# Side-chain swaps in an antibody Fv designed against a plasmid stabilization protein

The site on this Micrococcales plasmid stabilization protein poses a mixed chemical problem. Its strands expose glycine, leucine and valine, with arginines and glutamates close by, so a binder must cover a nonpolar surface while accommodating charges of both signs.

Target sequence: MKRYRVGLLPSAARALRKLPPDGKRRVQAMLELLAEAPRPPAARKLTGRPEWRVRSGDYRVVYAIEDDRLLVVVVTLGRRDIVYR

Starting Fv: VH: EVQLVQSGAEVKKPGASVKVSCKASGYTFRYYSIHWVRQAPGQGLEWIGGIALDDGETKYRQKFQGRVTMTADTSTSTVYMELSSLRSEDTAVYYCARMQIYDLWTGPSTGLDVWGQGTLVTVSS VL: DVQVTQSPSSLSASVGDRVTITCRSSQSLLSSSGYNLLSWYLHKPGKAPQLLIYEASNRASGVPDRFSGSGSGTDFTLTISSLQPEDFATYYCMQSYDSPLTFGQGTKVEIK

Backbone model:
Amino acid sequence: MKRYRVGLLPSAARALRKLPPDGKRRVQAMLELLAEAPRPPAARKLTGRPEWRVRSGDYRVVYAIEDDRLLVVVVTLGRRDIVYR
Amino acid sequence: EVQLVQSGAEVKKPGASVKVSCKASGYTFRYYSIHWVRQAPGQGLEWIGGIALDDGETKYRQKFQGRVTMTADTSTSTVYMELSSLRSEDTAVYYCARMQIYDLWTGPSTGLDVWGQGTLVTVSS
Amino acid sequence: DVQVTQSPSSLSASVGDRVTITCRSSQSLLSSSGYNLLSWYLHKPGKAPQLLIYEASNRASGVPDRFSGSGSGTDFTLTISSLQPEDFATYYCMQSYDSPLTFGQGTKVEIK
């Protein structure tokens, strides 16, 4: 199984840097899993969009897959439960 | 088909400004950055700056800071580079090119994989 | 600024020759995520540059397999295994590790 590169859009990279340490660890673990397999069983393809989503606890990662370049493009990430954030 | 189509050649006098457009098609615009690279006669390639299309963040080579502005119109998938206070040394072919660069300092980069056709800007008295 | 320097500045070769161009960076181009942020381009007068190799060793789509890239950290090599008539051009490396993005000075490959 070929390993994928993982790149974060600038806004996603900023969001990652702002997370508390536990959130950083959870999101980075999700990114590592996506690098090994970009369509894990827990991933959901978003309806009407080219993106996918994975979750770990209260955190989610929205990403696109470019198979021809073995690249995962992280579009957004953060806590899914913060309504007023 | 992925394309970048640039505006046509310009002739300018020293001290003027030029604004070159770069219209993108055939791909998801906000997933890429657009970079501007020029080649003056007899010279190599020189990076001018780039704009991330996710949020409009710009980076410019220091020698152009204060004279260059890069903007984007997402509704038309078009990037603009405006260079002011033109000098004869600014005579060059100006290219736009896209790159998947996601964290400009630490993340992967696909290089400049698609280029516009180039725009000749001539600065003469 | 990260500087990249190519060697040689020019070379003469015949069709069928193996051509090697080197690119040396003033600092490591290996990202914290393990990617070598170095790419190679071919440029002919009157045409836009063309990406050949990205991340040091990945061939871009549509690029013939006679082109290969190798190296890591500070020292990188572009190899053309058997030079073809369409390969006479100027070649550039570019680092994308740090802003500003910087190109090598170019290597002109000419017919002998």

All structures and binding changes here are computed predictions, not laboratory measurements. Numbering is sequential along each chain. Binder residues are marked VH or VL, and unmarked residues belong to the target. Each mutant is made from and compared with the parent, the best design so far.

In the starting model, CDR-H3 lies across G7, L8 and L71, and CDR-H2 meets the helix bearing P10, S11 and R14. CDR-H1 reaches E51, A64 and V75, while VL holds R5.

## Mutant 1

VH A52->D / VH Q100->D / VH W105->Y is predicted to destabilize the complex. In the parent, VH Q100 hydrogen-bonds to R69, VH A52 grazes P10, and VH W105 has no lasting contact. Partly burying two new carboxylates may be costly, but the mutant cannot be placed reliably and no swap is isolated.

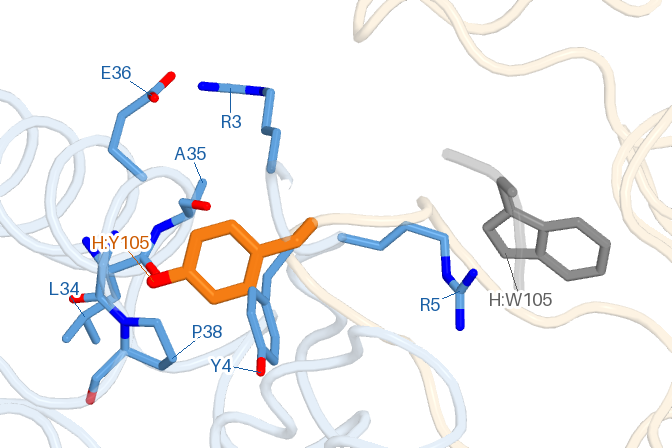
VH W105->Y is overlaid on the parent's pose near target R3, Y4, R5 and E36, with the old side chain gray, the new one orange and target residues blue. Throughout, dashed lines are the polar contacts of just the one model drawn; the discussion ignores those that don't recur across predictions.

## Mutant 2

With VH D54->Y alone, the Fv is predicted to bind more weakly. This CDR-H2 aspartate rests against L9 and P10 and hydrogen-bonds to both the backbone and side chain of S11. The mutant's pose is uncertain, but a small carboxylate suits the start of a helix, and tyrosine probably cannot reproduce its bonds.

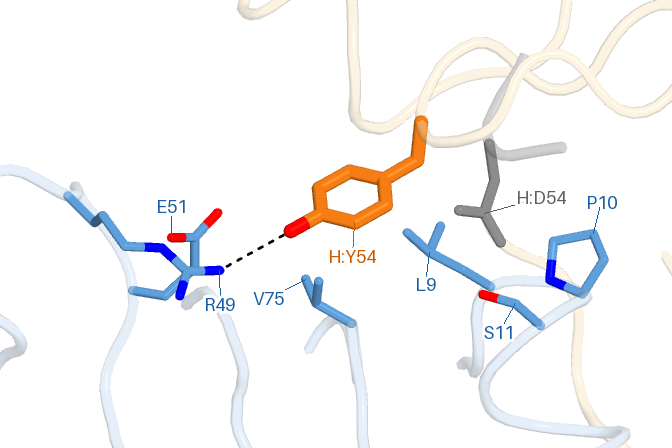
VH D54->Y is shown with target L9, P10, S11 and E51.

## Mutant 3

VH D54->S / VH Y102->R / VH T110->A is predicted to destabilize the complex greatly. The swaps shorten the partner of S11, replace the ring covering G7, L8 and L71 with a charge, and trim a threonine that brushes R69 and L71. Arginine seems ill suited to that nonpolar patch, though no dependable pose is available to apportion the loss.

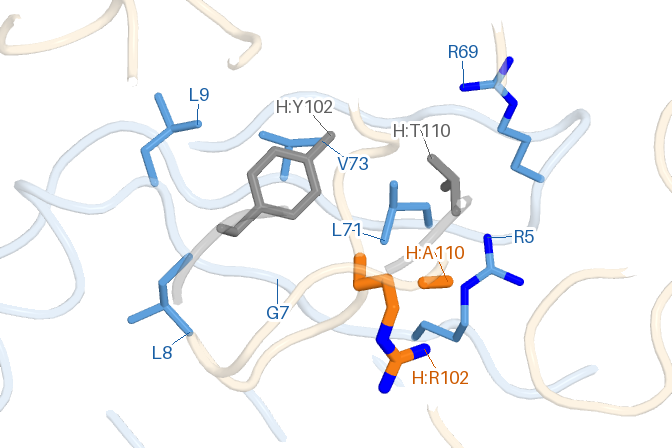
VH Y102->R / VH T110->A is overlaid on the parent's pose beside target G7, L8, R69 and L71.

## Mutant 4

The mutant VH Q100->L / VL Y54->W / VL E55->H is predicted to bind far more weakly. Leucine cannot make the hydrogen bond from VH Q100 to R69, and histidine lacks the negative charge that pairs VL E55 with R5. The framework residue VL Y54 lightly touches both arginines in the parent. Losing two polar partners is a plausible cause, but the new arrangement is unresolved.

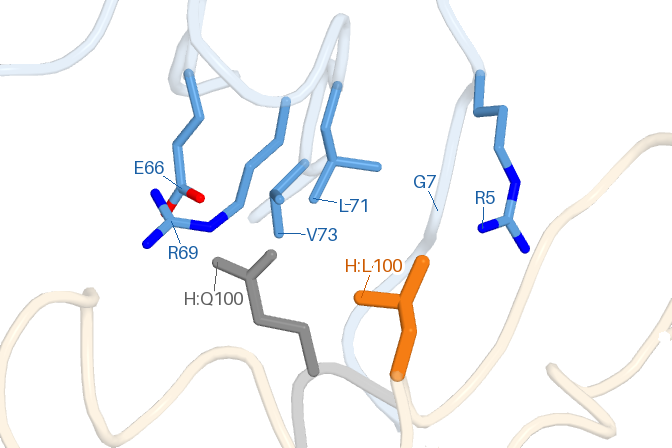
VH Q100->L appears with target E66, R69, L71 and V73.

## Mutant 5

VH Y102->L / VH L104->H / VL D98->S is predicted to stabilize the complex greatly and becomes the parent. In CDR-H3, VH L102 keeps the tyrosine's contacts with G7, L8 and L71 and adds L9. VH H104 lies against A13, R14 and R17, whereas the leucine had no steady partner. VL position 98 makes no lasting contact before or after.

VH D103 gains a hydrogen bond to the L8 backbone but loses its salt bridge to R17. VH R30 loses both its salt bridge to E51 and its proximity to the like-charged R49. Closer seating of CDR-H3 may outweigh the lost ion pairs, although no single swap can be credited.

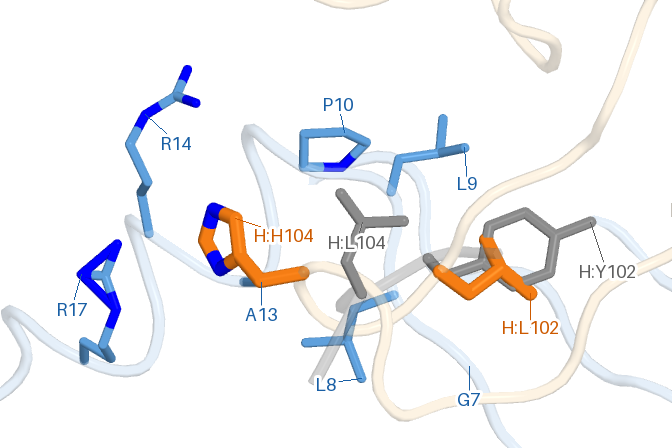
VH Y102->L / VH L104->H is shown with target G7, L8, L9, A13, R14 and R17.

## Mutant 6

After VH D54->L / VH S109->G, the Fv is predicted to bind much more weakly. Leucine resembles aspartate in shape, but its side chain cannot hydrogen-bond to S11. VH S109 only skims R69, so glycine may act by loosening CDR-H3. Both explanations are tentative because the mutant has no well-defined pose.

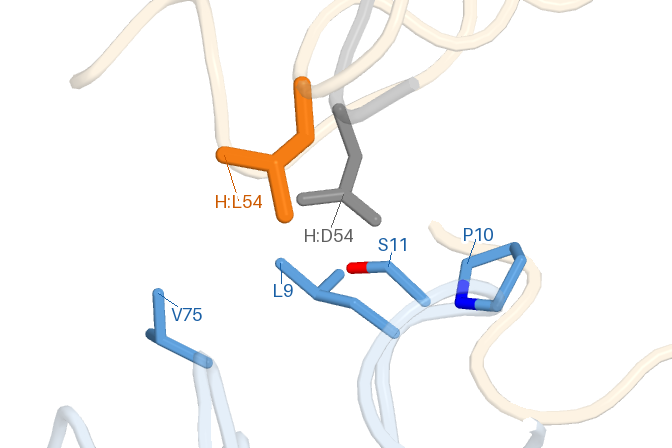
VH D54->L is drawn beside target L9, P10, S11 and V75.

## Mutant 7

The single swap VL S33->K is predicted to stabilize the complex and is carried forward. Neither serine nor lysine at this CDR-L1 position touches the target consistently, so the contacts do not explain the gain.

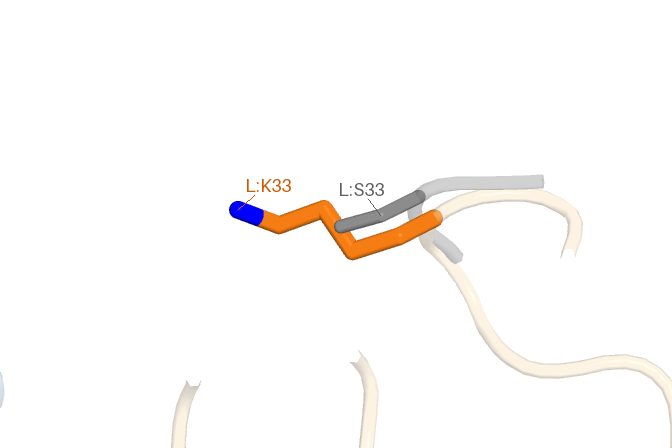
VL S33->K is shown with no target residue close enough to draw.

## Mutant 8

VH D55->N / VH P108->K / VH S109->M is predicted to destabilize the complex severely. Asparagine removes the charge that pairs VH D55 with R14. Lysine replaces a proline resting on R5 and L71, which may both relax the loop and repel R5, and methionine adds bulk near R69. The mutant cannot be positioned with confidence, and these effects remain entangled.

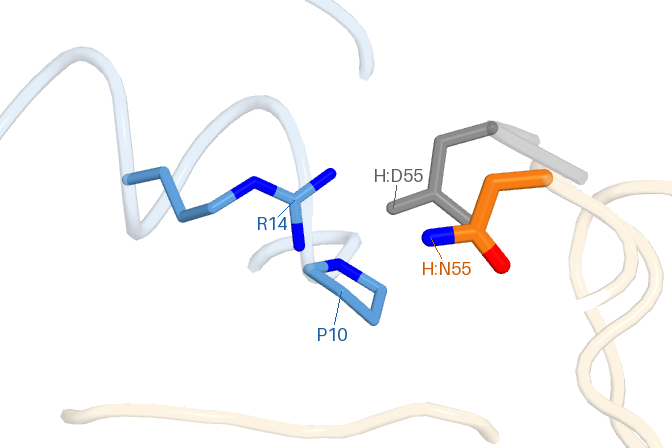
VH D55->N appears beside target P10 and R14.

## Mutant 9

With VL S31->H, the Fv is predicted to bind far more weakly. Neither residue at this CDR-L1 position has a steady target contact. Elsewhere, packing is lost between VH Y31 and L9, VH D103 and G7, and VH P108 and R5, although VH R30 regains its salt bridge to E51. The larger ring may act indirectly by shifting the binding loops.

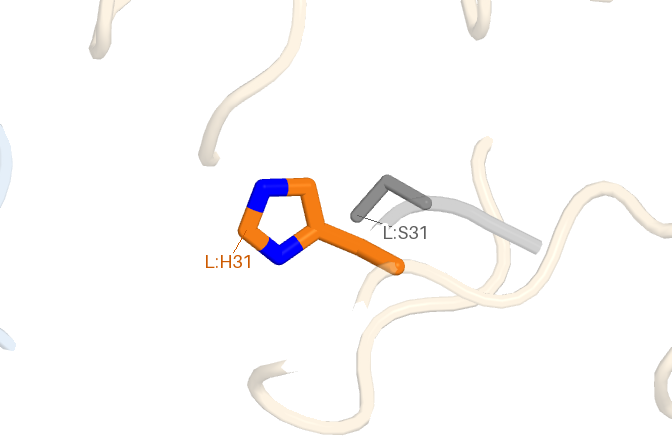
VL S31->H is drawn without target residues, as none lies close enough.

## Mutant 10

VH D54->W / VH Q100->R / VH H104->M is predicted to destabilize the complex. Tryptophan keeps P10 but gives up L9 and the hydrogen bonds to S11. VH R100 reaches L9 and forms a salt bridge with E66, yet puts a positive charge beside R69, the glutamine's former partner. VH M104 keeps A13 and trades R17 for P10 and R14. The lost hydrogen bonds and added repulsion probably outweigh the new contacts.

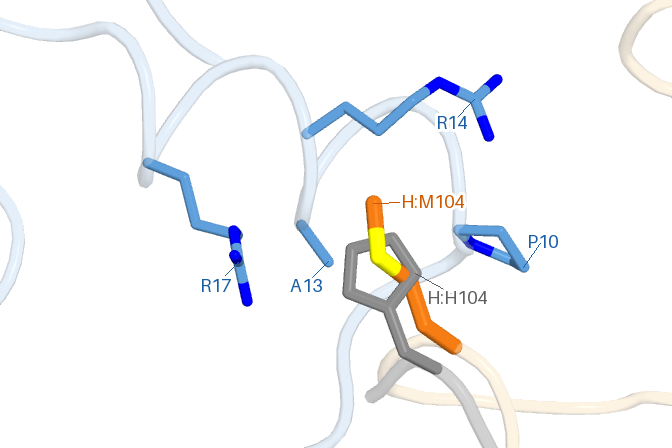
VH H104->M is shown with target P10, A13, R14 and R17.

## Mutant 11

The mutant VH D54->Y / VH Q100->R / VL Y35->D is predicted to bind much more weakly. VH Y54 covers L9 and P10 without bonding to S11, and VH R100 again sits between the attraction of E66 and the repulsion of R69. VL D35 exchanges ring packing against R5 for a salt bridge, while CDR-H3 loses some contact with G7 and A13. New ion pairs appear not to repay the lost hydrogen bonds and packing.

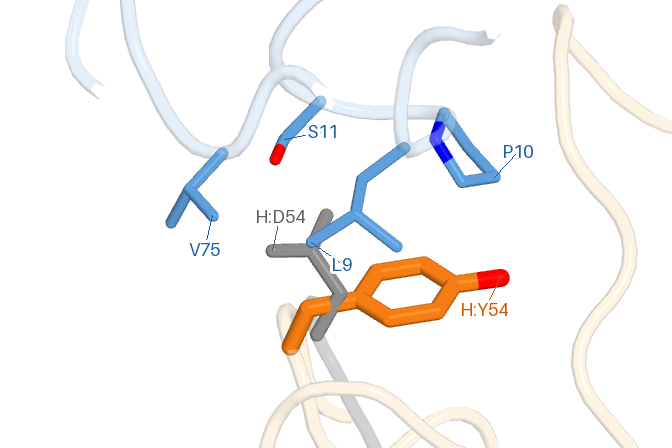
VH D54->Y is drawn with target L9, P10, S11 and V75.

## Mutant 12

VH S109->V alone is predicted to destabilize the complex greatly. The serine only brushes R69, and valine has no consistent partner. However, VH Y31 and VH L102 both lose L9, and VH D103 loses G7. A beta-branched side chain may distort CDR-H3 enough to unseat these residues.

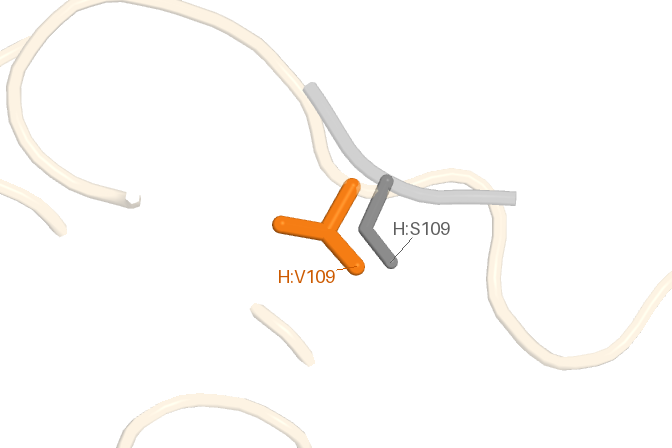
VH S109->V appears with no target residue near enough to include.

## Mutant 13

With VH Q100->Y / VH H104->D, the Fv is predicted to bind more tightly and becomes the parent. VH Y100 gives up the glutamine's bond to R69, but hydrogen-bonds to E66 and lies against E66, L71 and V73. VH D104 replaces packing against A13 and R17 with a salt bridge to R17. VH Y32 gains hydrogen bonds to E66 and R69, although VH R98 now lies near the like-charged R69.

Tyrosine seems suited to a spot where nonpolar strand residues meet a carboxylate, and aspartate complements the basic helix. Their separate contributions are unknown.

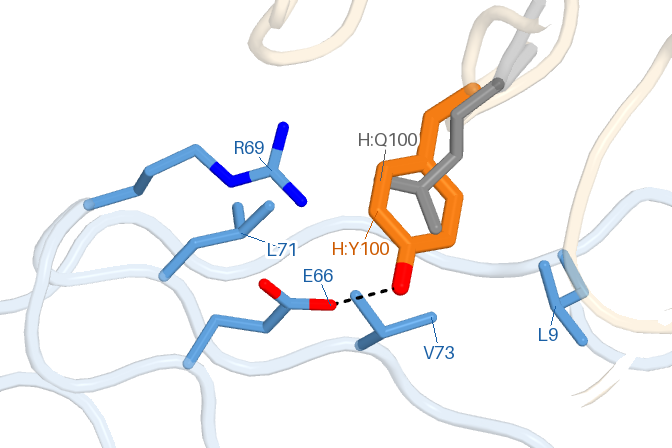
VH Q100->Y is shown among target L9, E66, R69, L71 and V73.

## Mutant 14

VH D55->N / VH L102->I / VL E55->D is predicted to destabilize the complex severely. VH N55 loses the salt bridge to R14, and VH I102 no longer reaches L9. The shorter VL D55 still pairs with R5 but stops packing against it. VH D103 also loses packing with G7 and L8, and VH Y32 its bond to E66. Each swap is conservative, but their costs may accumulate.

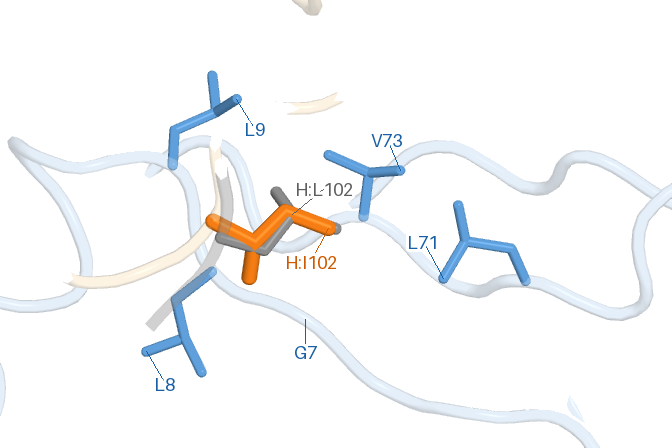
VH L102->I appears with target G7, L8, L9, L71 and V73.

## Mutant 15

The mutant VH Y32->H / VH L102->F is predicted to bind more weakly. Histidine loses the tyrosine's hydrogen bonds to E66 and R69. Phenylalanine keeps the leucine's contacts and adds V73, while VH D103 loses its packing with G7. The broader nonpolar contact apparently fails to offset these losses, though neither swap is tested alone.

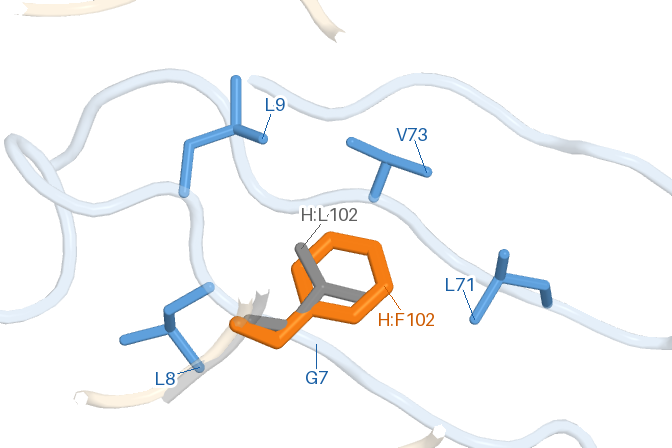
VH L102->F is drawn against target G7, L8, L9, L71 and V73.

## The resulting design

Mutant 13 is the best overall and is predicted to bind far more tightly than the starting Fv, with a confidently modelled interface. Relative to the start, it carries VH Q100->Y / VH Y102->L / VH L104->D / VL S33->K / VL D98->S.

Final Fv: VH: EVQLVQSGAEVKKPGASVKVSCKASGYTFRYYSIHWVRQAPGQGLEWIGGIALDDGETKYRQKFQGRVTMTADTSTSTVYMELSSLRSEDTAVYYCARMYILDDWTGPSTGLDVWGQGTLVTVSS VL: DVQVTQSPSSLSASVGDRVTITCRSSQSLLSSKGYNLLSWYLHKPGKAPQLLIYEASNRASGVPDRFSGSGSGTDFTLTISSLQPEDFATYYCMQSYSSPLTFGQGTKVEIK

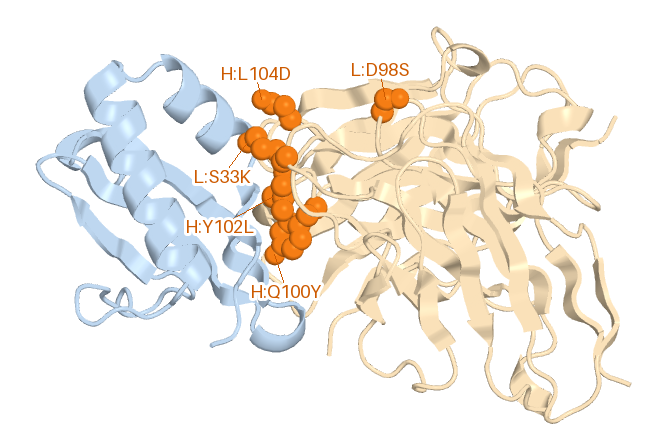
The final complex is shown with the target pale blue, the binder pale orange and side chains that differ from the start as orange spheres.

## What the predictions favor

At the center, the predictions favor a CDR-H3 seated closely on the target's strands. Leucine at VH 102 covers G7, L8, L9 and L71, VH D103 bonds to the L8 backbone, and VH P108 rests along R5, V6 and G7. Tyrosines serve where nonpolar surface meets charge: VH Y100 at E66, VH Y32 at E66 and R69, and VH Y31 at E51.

Around this core, the favored side chains are acidic. VH D54 hydrogen-bonds to S11, while VH D55, VH D104, VH D113 and VL E55 pair with R14, R17, R69 and R5, respectively.

The predictions argue against replacing VH D54 and, on evidence from combined swaps only, against neutralizing VH D55 or placing positive charge at VH 100, 102 or 108. Extra salt bridges appear to be a poor trade when the S11 hydrogen bonds and central packing are lost. Serine is also favored over valine at VH 109 and over histidine at VL 31, so added bulk calls for caution even where a residue scarcely meets the target.